# Shaping a minibinder against an HU domain protein

The target is an HU domain-containing protein from Bacteroidales. The site combines a helical surface with neighbouring strands and loops, and the 81-residue minibinder meets it mainly through its own helices 1 and 3.

Target sequence: MAFYKKFQSKLNDLWYPKAITTGTPITTDKVADKLSLLSTVTRGDTFAVLKNLGGVMADYMAMGRTVKIEGVGTFYYTAATNKRGVATSDEVNSGQINGIRVRFIPEVKRNSGKQVTTRSMVDVDVDWTDLEKLANGSTTGGNTGGGNQGGSGEGGLEEDPLG

Starting binder: DDFFNEKKFEKILEKFADSVAKAVKKLRKKGKLTKKNFKKVRKNLMKNFRKKYKGDDDFKKFMRDYLAAALQIIKYKIFNQ

Co-folded model of the target and the binder:
Amino acid sequence: MAFYKKFQSKLNDLWYPKAITTGTPITTDKVADKLSLLSTVTRGDTFAVLKNLGGVMADYMAMGRTVKIEGVGTFYYTAATNKRGVATSDEVNSGQINGIRVRFIPEVKRNSGKQVTTRSMVDVDVDWTDLEKLANGSTTGGNTGGGNQGGSGEGGLEEDPLG
Amino acid sequence: DDFFNEKKFEKILEKFADSVAKAVKKLRKKGKLTKKNFKKVRKNLMKNFRKKYKGDDDFKKFMRDYLAAALQIIKYKIFNQ
């Protein structure tokens, strides 16, 4: 389950969802374990890593986690929205999200921290939930019970503390 | 996807995989598969990739970061098993 916060653009005073990330970064060793690599690195194993790494990282990023690769940097998702802002914060919804962007921050650089905006390589379905409604469940009306984890499988949910 | 020609992406991954596997196999046969020597292999492969894909193109930037991440995963599996 991934999360968003509501924010109002000062450009047009319309409201949009903004993706947030939660939990500690997913580490190199956790990614490697998920890939189930063999002890010897054959051409087949090397290609399997290269081909499947994107999917493994996407699974974690779809849960709102960041993926930190030692010596390289950190990958995470941001929400892409079209021009359809809404007039009030109460109208903000996940339907305004029309895509996902993969962002990357290099490790140990004195850059501005903005390095690469890349287009999503991975077509994943993300269940977006308003963070304020999760935090303020008694006031949101109707969304409190439906936002629970677990629907389709245990793999994505076991990380519910997301950290 | 439209920005990523999947066949172009896969072709690049295949060539890179061949290069990595060949280098690792060569080092293993010589008994020189060490973290230091793998680091040299990594630097050379990334240098060649950056030379070929130099620029600000989003695809090139993503590929550099992706391949660097993949090499670190491969390093981890080689030396932590």

All structures and binding outcomes here are computed, not measured. Mutations always belong to the binder, and target residues are marked as such.

## The helical surface and its adjoining strands

Problem: Glu10→Asp + Leu13→Met + Glu14→Arg + Ala70→Met. Glu10 forms a salt bridge with target Lys51, Glu14 touches target Phe47, and Leu13 and Ala70 rest on target Leu50. Is this candidate a predicted upgrade or downgrade?

Solution: A downgrade, with no reliable pose. Methionine may crowd position 70, though any of the mutations could be responsible.

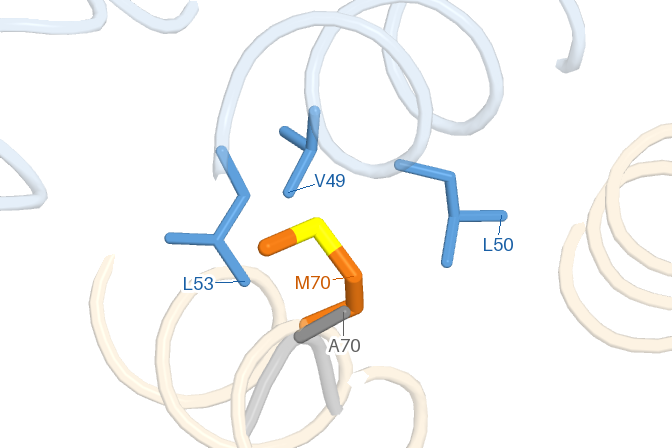
Ala70→Met overlaid on the earlier pose near target Val49, Leu50 and Leu53, with the old side chain gray, the new orange and target residues blue. The close-ups each come from a single predicted structure, whose polar contacts are dashed; the text counts only contacts that most of the models share.

Problem: Asp1→Ser + Tyr66→Phe + Ala68→His. Asp1 has no steady contact, and Ala68 touches target Val72. Tyr66 hydrogen-bonds to the backbone of target Leu50 and Gly54, packing against both and against Leu53 and Met57. Is the change neutral for predicted binding?

Solution: Yes, about neutral, so the lead stays. Phe66 loses the hydrogen bonds but still touches target Leu53 and Gly54, while His68 keeps target Val72. The ring may matter more than its hydroxyl.

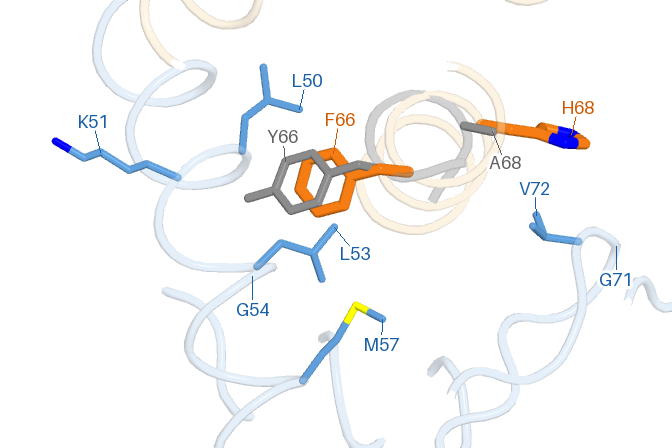
Tyr66→Phe + Ala68→His near target Leu53, Gly54 and Val72.

Problem: Phe3→Tyr + Leu13→Val + Ala69→Val + Ala70→Ile. Phe3 touches target Arg119, Ala69 meets target Ile69 and Phe75, and the others meet target Leu50. Is the modelled interaction likely to be reinforced?

Solution: No, likely undermined, and no dependable pose emerges. Branched side chains may fit poorly where alanines sat.

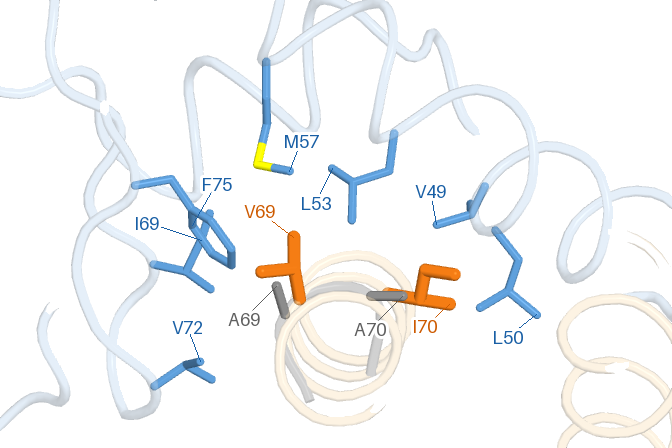
Ala69→Val + Ala70→Ile overlaid on the earlier pose near target Leu50, Ile69 and Phe75.

Problem: Ala17→Tyr + Ala21→Val + Leu67→Phe + Ala70→Tyr. Ala17 lies against target Thr46 and Phe47, Ala21 against target Arg43, and Ala70 against target Leu50, which Leu67 only grazes. How is predicted binding affected?

Solution: Negatively, and the placement becomes uncertain. The added bulk may hold the helices away from the target.

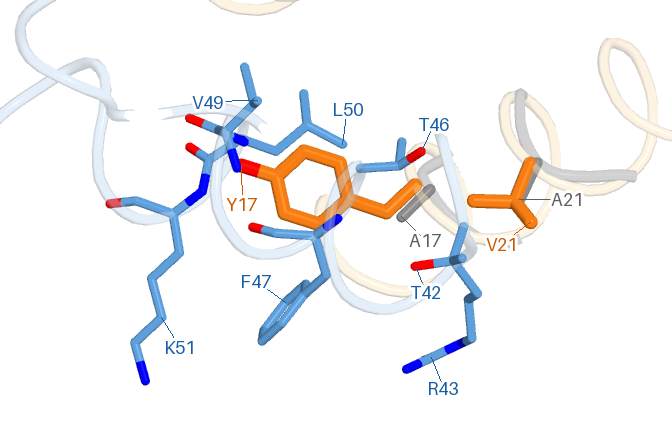
Ala21→Val + Ala17→Tyr overlaid on the earlier pose near target Arg43, Thr46 and Phe47.

Problem: Ala21→Glu + Lys61→Leu + Asp65→Pro. The old residues touch target Arg43, Val116, and the Phe75/Phe104 pair, respectively. Is this a predicted improvement or regression over the current lead?

Solution: An improvement, and it becomes the lead. In a shifted pose, Glu21 meets target Thr46, Leu61 has no steady partner, and Pro65 adds target Val122 to the phenylalanines. Nonpolar proline plausibly suits this aromatic patch better than charged aspartate, though its contribution is not isolated.

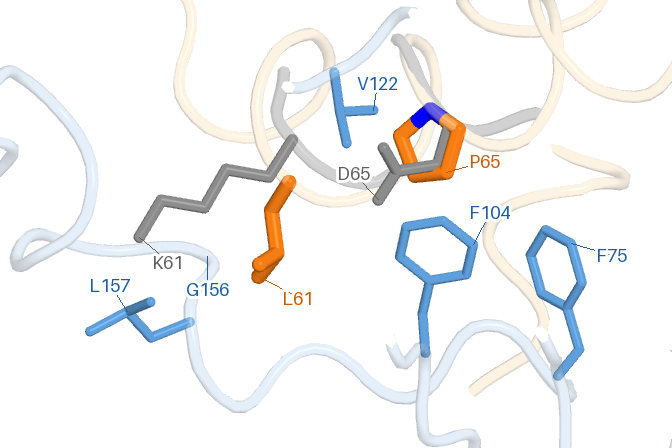
Asp65→Pro + Lys61→Leu near target Phe75, Phe104 and Val122, with the old binder overlaid on the new pose.

## Helix 3 and the rim of the site

Problem: Ala69→Gly + Gln72→Asn + Tyr76→Phe. Ala69 touches target Ile69 and Phe75, and Tyr76 touches target Asp29 and Ala32. Gln72 packs against target Ile69, Glu70, Val72 and Met121, and hydrogen-bonds to that Glu70's backbone. What happens to predicted binding?

Solution: It gets much weaker, without a trustworthy pose. Each mutation trims a contacting side chain, which may loosen the fit.

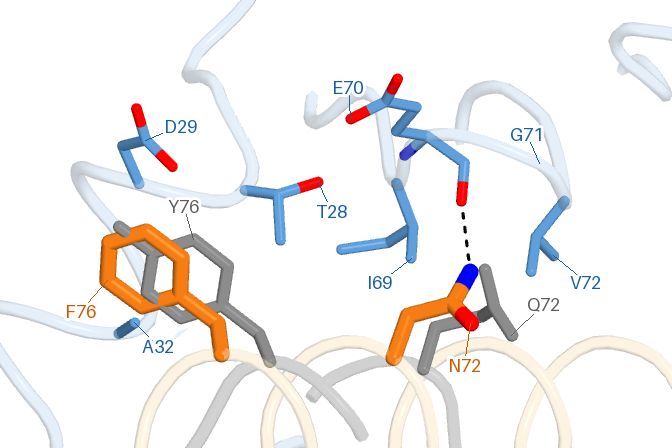
Gln72→Asn + Tyr76→Phe near target Asp29, Ala32, Ile69 and Glu70.

Problem: Glu21→Leu + Asp57→Gln + Ala70→Gln. Glu21 touches target Thr46, Ala70 touches target Leu50, and Asp57 has no lasting contact. Should we expect an upgrade or a downgrade in binding?

Solution: A large downgrade, with no clear docking position. Enlarging position 70 is again a suspect.

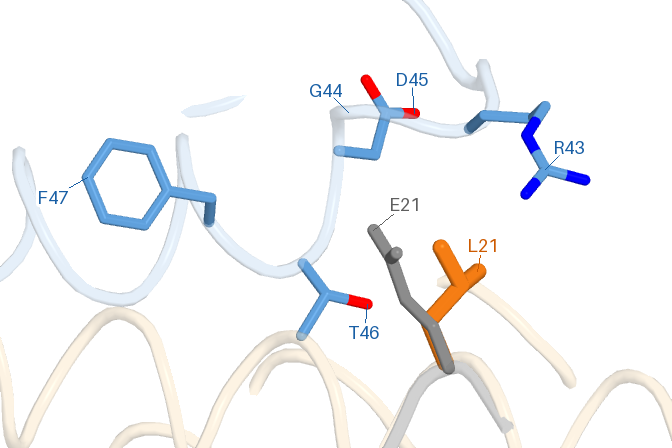
Glu21→Leu overlaid on the earlier pose near target Arg43 and Thr46.

Problem: Asp1→Ser + Asp18→Ala + Arg64→Val + Gln72→Glu. Neither aspartate has a steady partner in the current lead. Arg64 brushes target Val122 and Val124, and Gln72 makes the contacts described above. Is the change predicted to be neutral?

Solution: No, it is beneficial and is carried forward. The pose shifts: Glu72 keeps target Ile69 and Val72 but loses the hydrogen bond, Val64 grazes target Met121, and Glu10 gains target Phe47. Ser1 and Ala18 make no steady contact. These contacts do not clearly explain the gain.

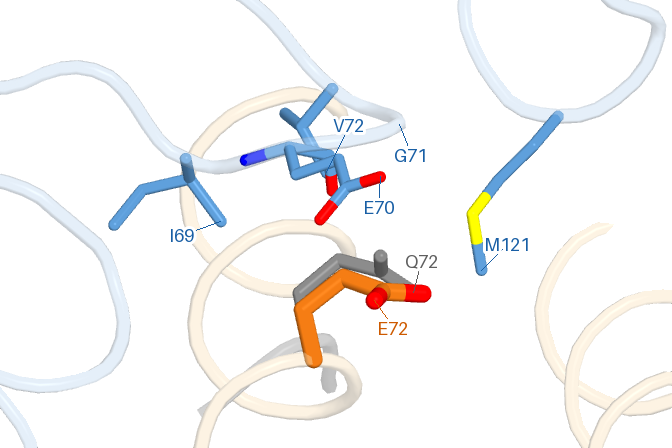
Gln72→Glu near target Ile69, Glu70 and Val72.

Problem: Glu10→Asp + Val20→Glu + Lys43→Glu + Glu72→Asp. Glu10 meets target Phe47 and Lys51, Val20 target Thr46, and Glu72 target Ile69 and Val72. Lys43 has no regular partner. Is the computed interaction likely to strengthen?

Solution: No, it is likely badly undermined, and the pose is unresolved. Aspartates may fall short of partners that glutamates reach.

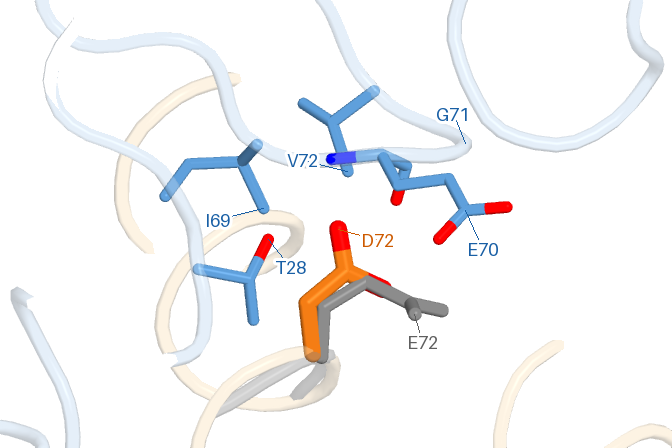
Glu72→Asp overlaid on the earlier pose near target Ile69 and Val72.

Problem: Glu21→Ala + Glu72→Ser + Lys77→Leu. Glu21 touches target Thr46 and hydrogen-bonds to its backbone. Glu72 meets target Ile69 and Val72, while Lys77 hydrogen-bonds to target Ser36 and touches target Val49. How is modelled binding affected?

Solution: Very negatively, with no convincing pose. Serine has little packing surface and leucine's side chain cannot hydrogen-bond, so either could contribute.

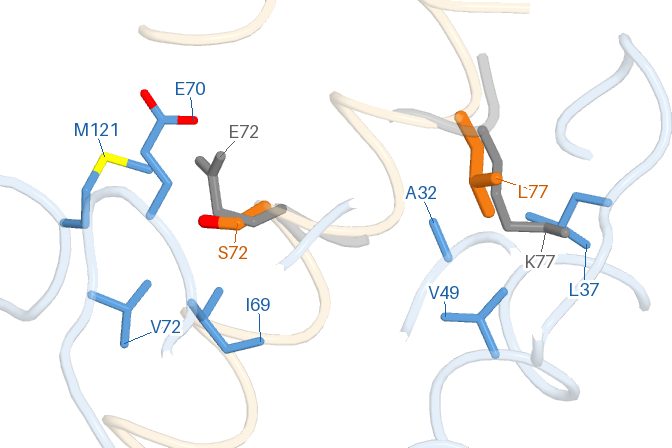
Lys77→Leu + Glu72→Ser near target Ala32, Val49, Ile69 and Val72.

## Around target Thr46, Phe47 and Leu50

Problem: Glu14→Met + Glu21→Phe + Leu71→His. Glu14 lies on target Phe47, Glu21 holds target Thr46, and Leu71 makes no steady target contact. Is this an expected improvement or regression?

Solution: A large regression, leaving the placement uncertain. Phe21 may be too bulky, or His71 may disturb the binder's own fold.

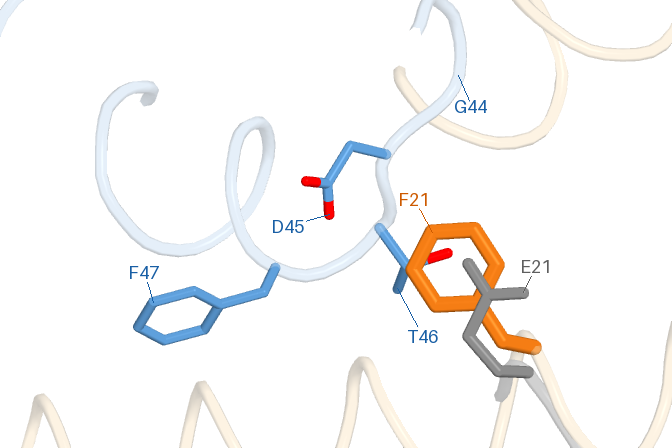
Glu21→Phe overlaid on the earlier pose near target Thr46 and Phe47.

Problem: Leu13→Val + Val20→Ala + Lys43→Met. Leu13 touches target Leu50 and Val20 target Thr46, while Lys43 has no stable partner. What happens to computed binding?

Solution: It weakens greatly, and the pose moves. Val13 keeps target Leu50, Ala20 only skims target Thr46, and Met43 finds no steady contact. Glu10 and Glu14 lose target Phe47, and the salt bridge to target Lys51 breaks. Smaller side chains may seat helix 1 poorly.

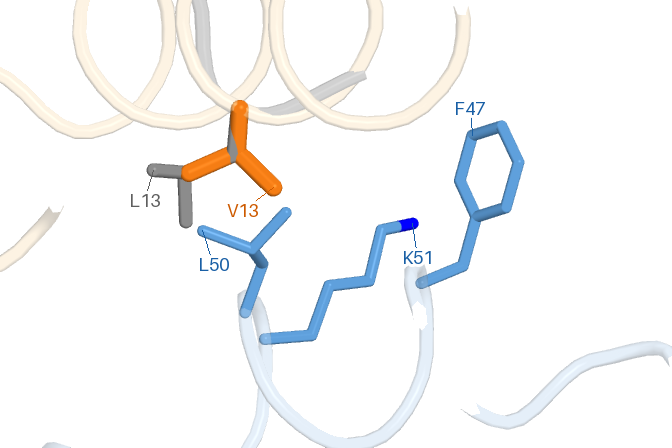
Leu13→Val near target Phe47, Leu50 and Lys51.

Problem: Leu13→Lys + Tyr66→Glu + Ala68→Gln + Ala69→Ile. Leu13 meets target Leu50. Tyr66 retains its backbone hydrogen bonds and covers target Leu53, Gly54 and Met57. Ala68 touches target Val72 and Met121, and Ala69 target Ile69 and Phase75's aromatic side chain. Is this a predicted upgrade or downgrade?

Solution: A steep downgrade, with no reliable pose. Charges at 13 and 66 probably suit this hydrophobic surface poorly.

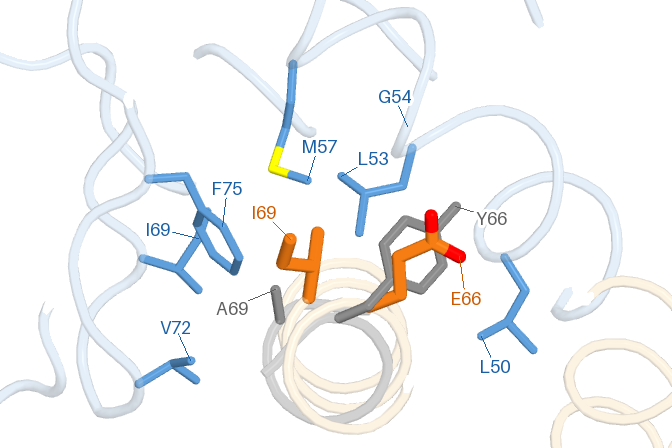
Tyr66→Glu + Ala69→Ile overlaid on the earlier pose near target Leu53, Met57 and Phe75.

Problem: Ala17→Ile + Lys43→Arg + Lys77→Pro. Ala17 meets target Thr46 and Phe47, Lys77 meets target Ser36 and Val49, and Lys43 lacks a steady partner. Is this neutral for modelled binding?

Solution: No, it is strongly detrimental, and no pose is dependable. Isoleucine may crowd position 17, and proline may distort the end of helix 3.

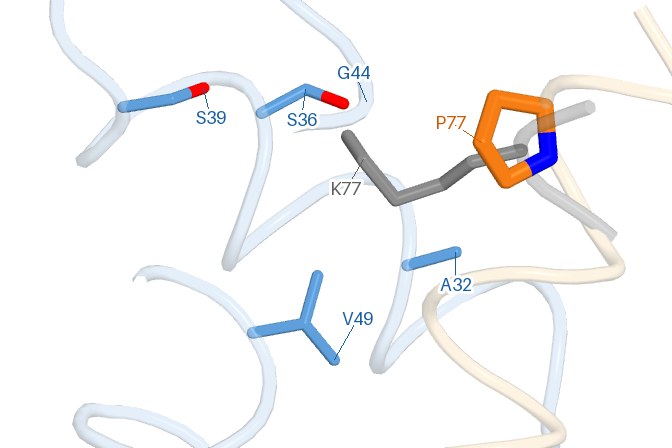
Lys77→Pro overlaid on the earlier pose near target Ala32, Ser36 and Val49.

Problem: Glu21→Ala + Asp57→Ser + Ala70→Gly. Glu21 hydrogen-bonds to target Thr46's backbone, Ala70 rests on target Leu50, and Asp57 has no steady contact. Is the predicted interaction likely to be reinforced?

Solution: Yes, likely reinforced, and this becomes the lead. Ala21 and Ala18 touch target Arg43, Leu13 gains target Phe47 and Lys51, and Gly70 just brushes target Leu50 and Leu53. Ser57 remains without a partner. Glycine may let the helices settle more snugly, but the credit cannot be separated; Glu21→Ala also appeared in a much weaker candidate.

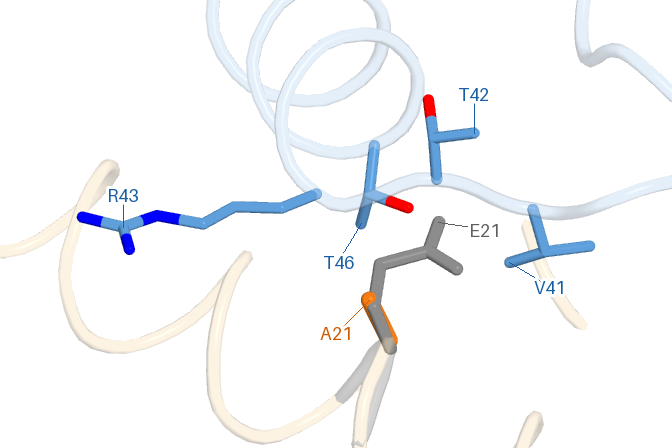
Glu21→Ala near target Arg43 and Thr46, with the old binder overlaid on the new pose.

## The whole interface

This last lead is the best overall, predicted to bind far better than the start through a confidently modelled interface. It carries Asp1→Ser + Asp18→Ala + Asp57→Ser + Lys61→Leu + Arg64→Val + Asp65→Pro + Ala70→Gly + Gln72→Glu.

Final binder: SDFFNEKKFEKILEKFAASVAKAVKKLRKKGKLTKKNFKKVRKNLMKNFRKKYKGDSDFKLFMVPYLAAGLEIIKYKIFNQ

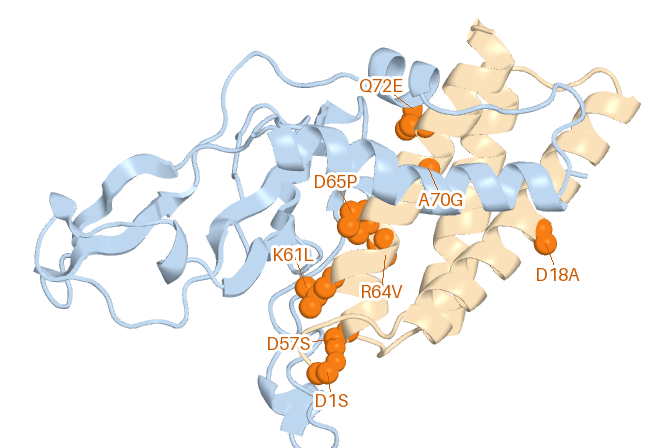
The final complex, with the target pale blue, the binder pale orange and side chains that differ from the start as orange spheres.

Because mutations came in groups, the preferences at single positions are inferences. On binder helix 1, the predictions favor Leu13 and Phe16 against target Leu50, small Ala17 and nonpolar Val20 against target Thr46, and Glu10 reaching target Lys51. Position 21 appears in leads as either alanine or glutamate.

On helix 3, they favor Pro65 and Ala69 against target Phe75, an aromatic ring at 66 over target Leu53 and Gly54, and glycine or alanine at 70. Glutamate or glutamine at 72 reaches target Ile69, while Tyr76 and Lys77 cover target Ala32.

The predictions argue against enlarging positions 17, 69 or 70, shortening 10, 13 or 72, placing charges at 13 or 66, and giving up Lys77.